# Nanobody edits against a Flavobacteriaceae DUF968 domain-containing protein

Target, a DUF968 domain-containing protein from Flavobacteriaceae: MKEKRIQSRKHLEFVCSLDCCIKDISCQGPIQAHHLLKPWIGSRGMGMRADDRNAIPLCFYHHAQLHTKYGNEERFFERYFRSPDYGRKLAASLWKKNN

Starting nanobody, numbered sequentially along its chain: QVQLVESGGGLVQAGGSLRLSCAASERISSLNLMGWFRQAPGKEREFVAAIIKLGDVTDYADSVKGRFTISRDNNKNTISLQMNSLKPEDTAVYYCAAGSGYTRVGVAEFYSHWGQGTQVTVSS

Predicted structure:
Amino acid sequence: MKEKRIQSRKHLEFVCSLDCCIKDISCQGPIQAHHLLKPWIGSRGMGMRADDRNAIPLCFYHHAQLHTKYGNEERFFERYFRSPDYGRKLAASLWKKNN
Amino acid sequence: QVQLVESGGGLVQAGGSLRLSCAASERISSLNLMGWFRQAPGKEREFVAAIIKLGDVTDYADSVKGRFTISRDNNKNTISLQMNSLKPEDTAVYYCAAGSGYTRVGVAEFYSHWGQGTQVTVSS
């Protein structure tokens, strides 16, 4: 059974127009919309990523770092923000401000 | 250089409320990170609250969560700290600070600009 998912090209364009949420000296490359592995809203079906309400801005470098060095989204956010659920908080705030 | 000026400090009874304001010489909409720190006599300066330009995401020290609220007012060009349910241990000089990053918001060394401070005294 498939649940209805929110897709918003306008929202993803907005997210990609923002600074990398890390915004440090290591930032490199274009801003990408990273869909949270543990969403703040909605659910993930098998093999699907979270819907577009769960997008946050990461530059190419930090997006790659999340996947290759950390392998764990919550560890990545705890390292940078003192909070393993920072990404969910950010995604929710960005959706609310844009919609 | 950005200049920060705190106001709203004073003497208040325990259980009371106080609202601090921080005015900036530049538009606060261009400041990436703003926060409040406090320092009691003989103690290290400690983090209280921060607000990040990206998404207006907020963070708080555990000791103030649920009692204090940081907010940004772009029209008044101020950052505010609403302090409710005040306790004597909240007595300190409160400093407004600004930085350029989005991470490690509880680390004073990442804030490059500081106000002069405003005294908050909570009597029992």

All structures are models, and every effect on binding is a computed estimate that no experiment has checked.

## Y to F at position 102, T to F at 103, R to M at 104

This CDR3 mutant is expected to be a much weaker binder than the parent sequence, initially the starting nanobody. Its placement is uncertain. The edits remove the Y102 hydroxyl, whose side chain hydrogen-bonds to target D19, and may crowd the spot where T103 meets target I22, Y80 and F81.

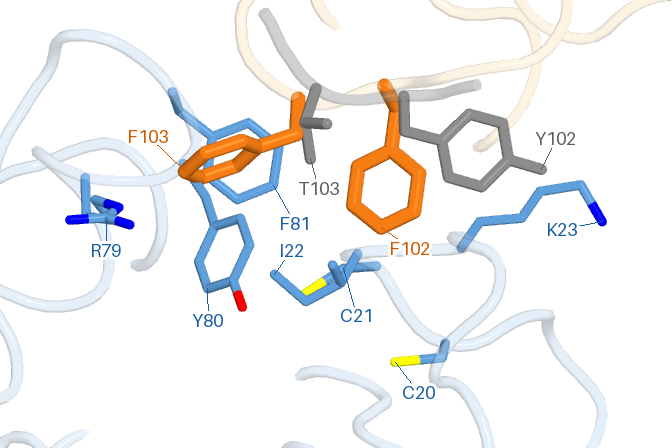
The edits at 102 and 103, overlaid on the parent pose, with old side chains gray, new ones orange and target residues, including I22, Y80 and F81, blue. Each close-up shows one of several predicted models, with close polar atoms joined by dashes; a bond that most other predictions lack is treated as absent in the text.

## L to P at position 54, G to S at 55, D to P at 56, T to L at 58

The result is a far poorer predicted binder, with no reliable pose. In the parent's CDR2, L54 rests on target L18, C21, P57 and L90, and D56 forms a salt bridge with target K97. The prolines remove that leucine and that charge, and may distort the loop.

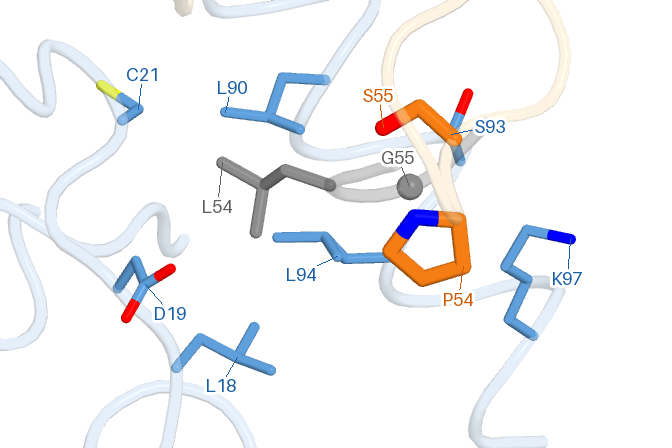
The edits at 54 and 55, overlaid on the parent pose, near target L18, L90 and S93.

## N to I at position 32, G to N at 55, T to R at 58, T to A at 103

By the score, this mutant is greatly inferior. Its edits span all three CDRs and it docks uncertainly, so the cause is unresolved. One candidate is R58, which brings positive charge to a position whose backbone hydrogen-bonds to target K89.

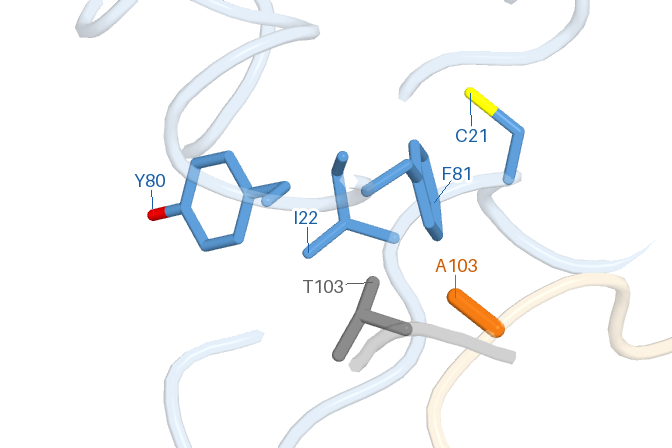
T to A at position 103, with target I22, Y80 and F81.

## I to M at position 52, Y to D at 102, R to K at 104

A weaker binder is expected, and no dependable pose emerges. Parent I52 contacts target Y86, while Y102 lies against target D19, C21 and K23. Aspartate gives up that ring and could repel target D19, and K104 keeps a positive charge where arginine sat near target R79.

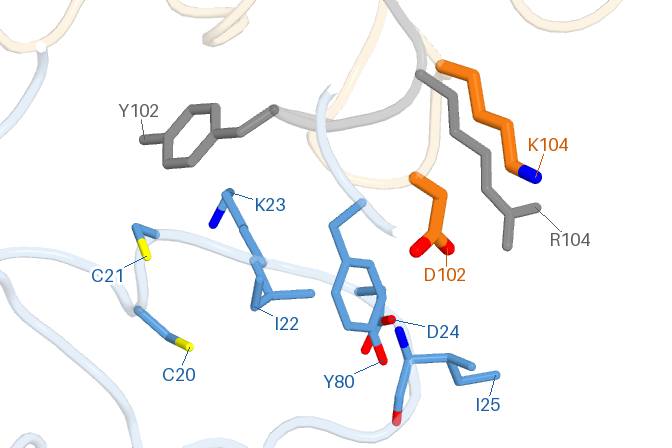
The edits at 102 and 104, overlaid on the parent pose, near target C21, K23 and Y80.

## T to E at position 58, T to V at 103, R to A at 104, G to P at 106

This mutant is a much poorer predicted binder and cannot be placed with confidence. Parent R104 shares a backbone hydrogen bond with target Y80. Alanine could keep it, but proline in place of the flexible G106 might reshape this stretch of CDR3.

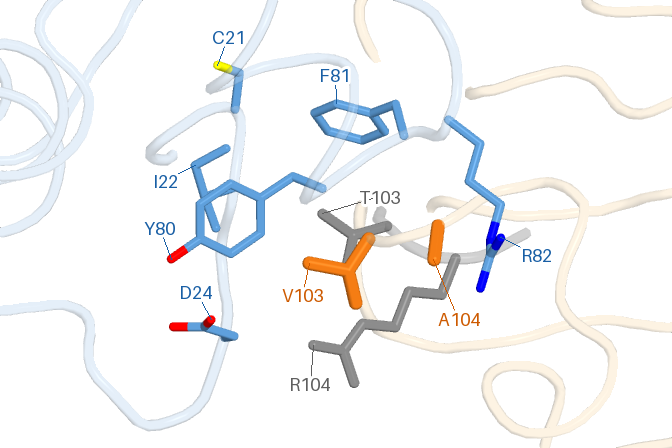
The edits at 103 and 104, with target I22, Y80 and F81.

## I to T at position 52, D to S at 59, T to S at 103, G to I at 106

The score rates this combination far inferior, and its pose is unsettled. S59 cannot keep the salt bridge from D59 to target R82, and T52 offers target Y86 less nonpolar surface. Neither effect is isolated.

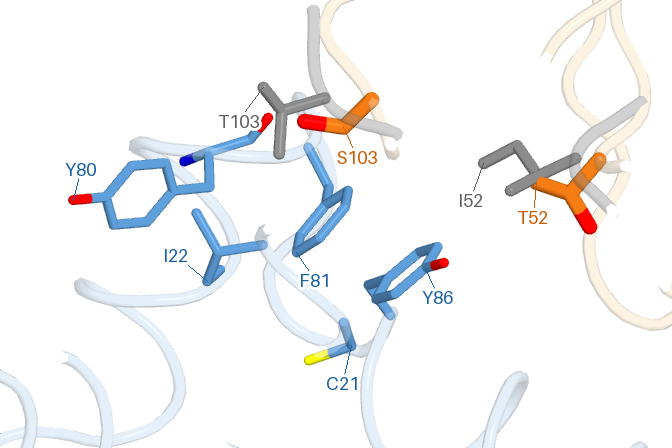
The edits at 52 and 103, overlaid on the parent pose, near target Y80, F81 and Y86.

## N to I at position 32, D to T at 56, S to Y at 100, R to Y at 104

Again the mutant is expected to be a much weaker binder, without a trustworthy pose. T56 forfeits the salt bridge to target K97. Parent N32 and S100 only graze target K23, so their contacts explain little.

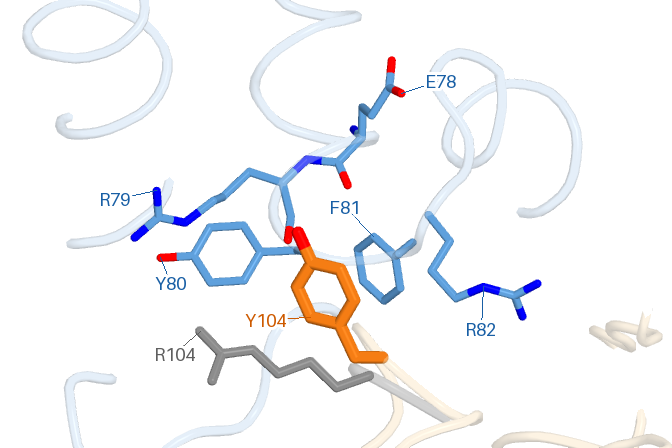
R to Y at position 104, overlaid on the parent pose, near target R79 and Y80.

## V to A at position 57, G to Y at 101, V to P at 105

This mutant is a better predicted binder and becomes the parent sequence. G101 only brushed target K23, whereas Y101 lies against target K23, D24 and I25. A57 keeps target Y86 but lets go of K89 and L90, and P105 lightly touches target F81.

Binder Y102 and T103 gain backbone hydrogen bonds to target K23 and I22, respectively, although T103 loses its packing against I22. Y102 also reaches target F81. The added ring and a stiffer CDR3 plausibly help, but the three edits share the credit.

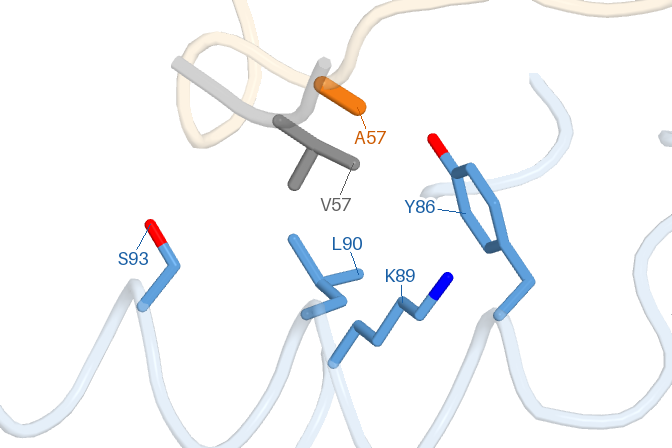
V to A at position 57, with target Y86, K89 and L90.

## G to N at position 55, S to T at 100, Y to S at 102, R to Q at 104

Against the new parent, the mutant is far inferior by the score and has no clear placement. Serine is probably too short to replace Y102 against target D19, C21, K23 and F81. N55 may also disturb the backbone hydrogen bond from G55 to target S93.

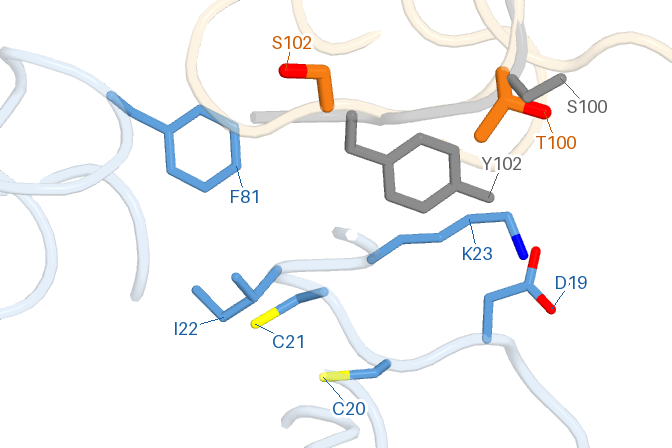
The edits at 100 and 102, overlaid on the parent pose, near target D19, K23 and F81.

## T to A at position 103

This single edit is expected to give a much stronger binder, and it is carried forward. T103 contacted target D24, Y80 and F81 and hydrogen-bonded to the Y80 backbone. A103 keeps the backbone bond to target I22 and nestles against I22 and Y80.

Binder I52 now meets target F81, R104 leans on target Y80, and the Y60 backbone bonds to target R82. A smaller side chain probably lets the loop seat better. The third mutant's poor showing with this same edit therefore likely reflects its other edits or its different parent.

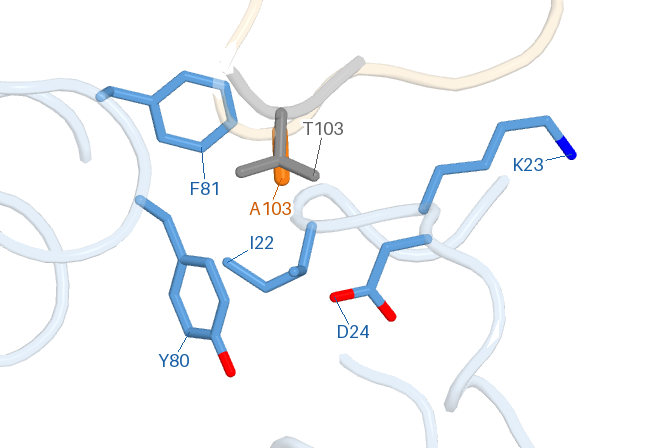
T to A at position 103, with target I22, D24, Y80 and F81.

## A to V at position 57, Y to L at 101, A to V at 103, R to L at 104

These edits yield a far poorer predicted binder. L101 merely skims target K23 and D24 and loses I25, while binder Y60 loses its bond to target R82. V57 regains target K89 and L90, V103 adds target F81, and L104 holds on to target Y80. Those extra contacts apparently cannot offset the lost ring or the added bulk at 103, where the backbone bond to target I22 disappears.

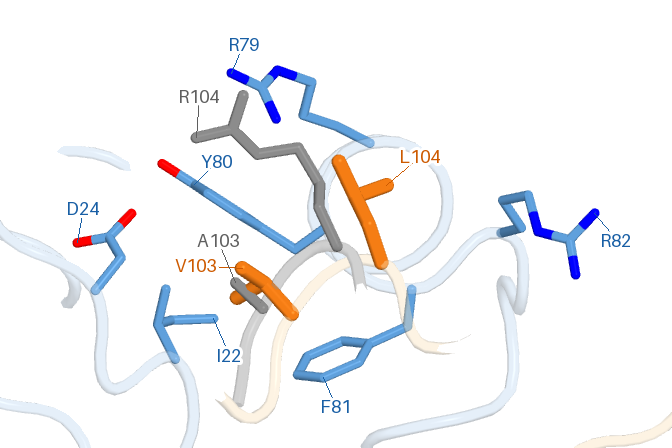
The edits at 103 and 104, with target I22, R79 and Y80.

## L to Q at position 54, G to S at 55, A to L at 103, P to G at 105

The mutant is greatly inferior by the score, and its docking is unreliable. Q54 puts a polar amide where leucine met target L18, C21 and L90. L103 may overfill the space by target I22 and Y80, and G105 may loosen CDR3.

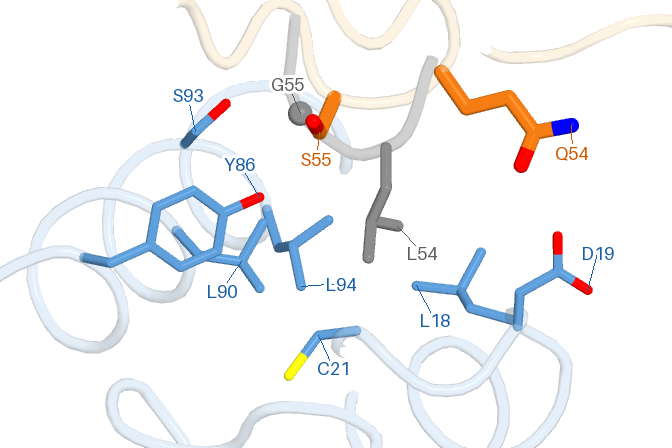
The edits at 54 and 55, overlaid on the parent pose, near target L18, L90 and S93.

## N to Q at position 32, I to V at 52, Y to W at 101, Y to F at 102

Though chemically conservative, these edits are expected to make a much weaker binder, with an uncertain pose. F102 lacks the hydroxyl for target D19. The others alter side chains that fit against target K23 (N32 and Y101) and F81 (I52), so no single cause stands out.

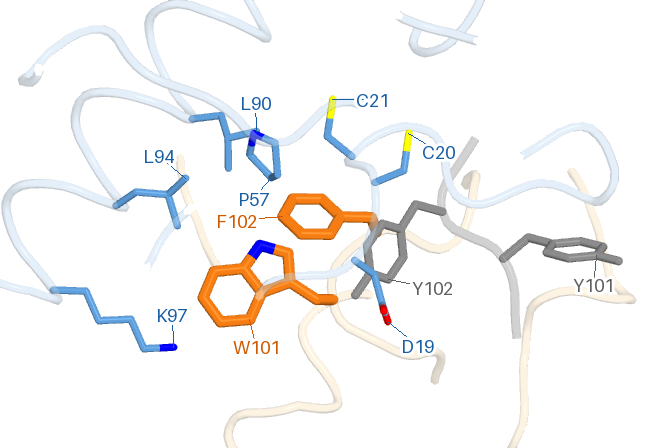
The edits at 101 and 102, with target D19, C21 and L90.

## A to V at position 57, Y to L at 101, A to T at 103

This is a much poorer predicted binder. V57 again reaches target K89 and L90, but L101 keeps only target D24. T103 trades the backbone bond to target I22 for a bond to the target Y80 backbone. That undoes an edit favored on its own, which probably explains part of the loss.

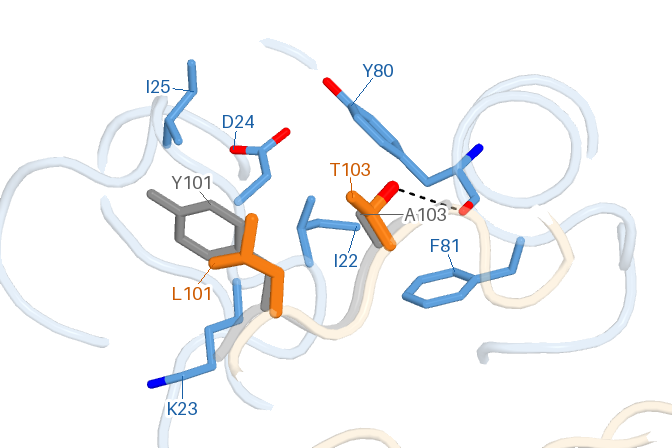
The edits at 101 and 103, with target I22, D24, I25 and Y80.

## L to G at position 54

Alone, this edit leaves the mutant far inferior by the score, with no credible pose. Glycine has no side chain to cover target L18, C21 and L90, suggesting that L54 is a hydrophobic anchor for CDR2.

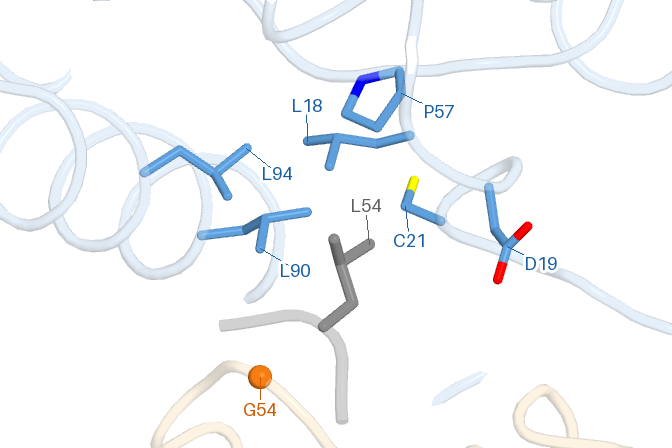
L to G at position 54, overlaid on the parent pose, near target L18, C21 and L90.

## M to T at position 34, D to G at 59, R to L at 104, F to R at 110

The mutant is expected to be a stronger binder, and its edits are kept. L104 preserves the backbone bond and packing with target Y80 while removing a like charge near target R79. R110 newly grazes target D24, and position 34 makes no steady target contact before or after.

The salt bridge from D59 to target R82 is lost, as is binder Y60's bond to that residue. Charge relief may outweigh this, but L104 also appeared in the much poorer eleventh mutant and is never tested alone.

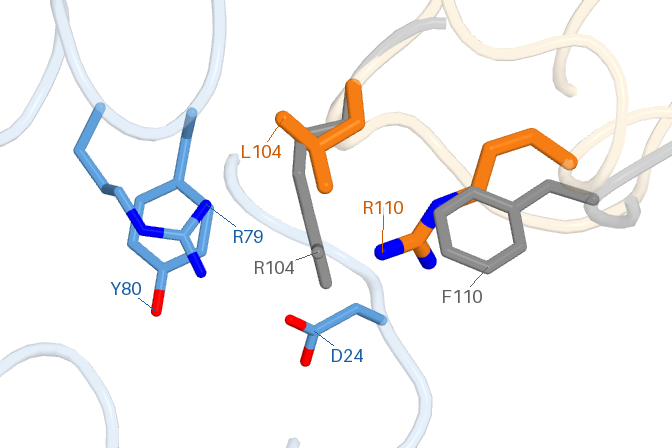
The edits at 104 and 110, with target D24, R79 and Y80.

## The resulting sequence

The last mutant is the best overall, a far better predicted binder than the start, with a confidently modeled interface: QVQLVESGGGLVQAGGSLRLSCAASERISSLNLTGWFRQAPGKEREFVAAIIKLGDATGYADSVKGRFTISRDNNKNTISLQMNSLKPEDTAVYYCAAGSYYALPGVAERYSHWGQGTQVTVSS

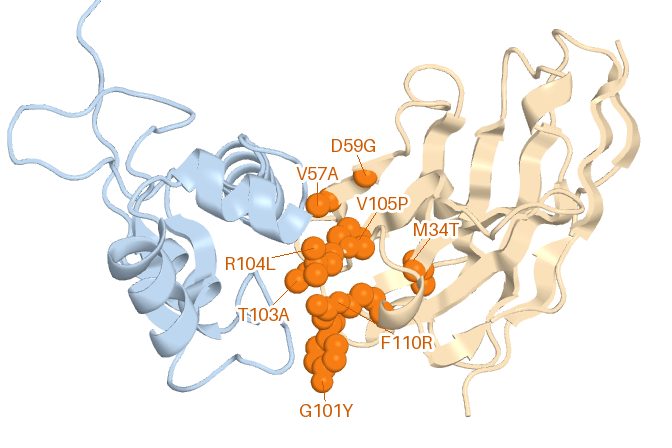
The final complex, with the target pale blue, the binder pale orange and side chains that differ from the start as orange spheres.

## What the target wants

The predictions favor a hydrophobic side chain at binder position 54, with leucine covering target L18, C21 and L90, and a small one at 103, where alanine fits against target I22. These two preferences rest on single edits.

With less certainty, they favor tyrosines at 101 and 102 along target D19 to I25, uncharged L104 on target Y80, and P105 and I52 on target F81. Backbone hydrogen bonds from binder 102, 103 and 104 to target K23, I22 and Y80 secure CDR3. In CDR2, G55 bonds to target S93, acidic D56 pairs with target K97, and small A57 meets target Y86.

The predictions argue against stripping the side chain from 54 or enlarging 103, and more tentatively against replacing either tyrosine or putting prolines in CDR2. The salt bridge to target R82 appears dispensable.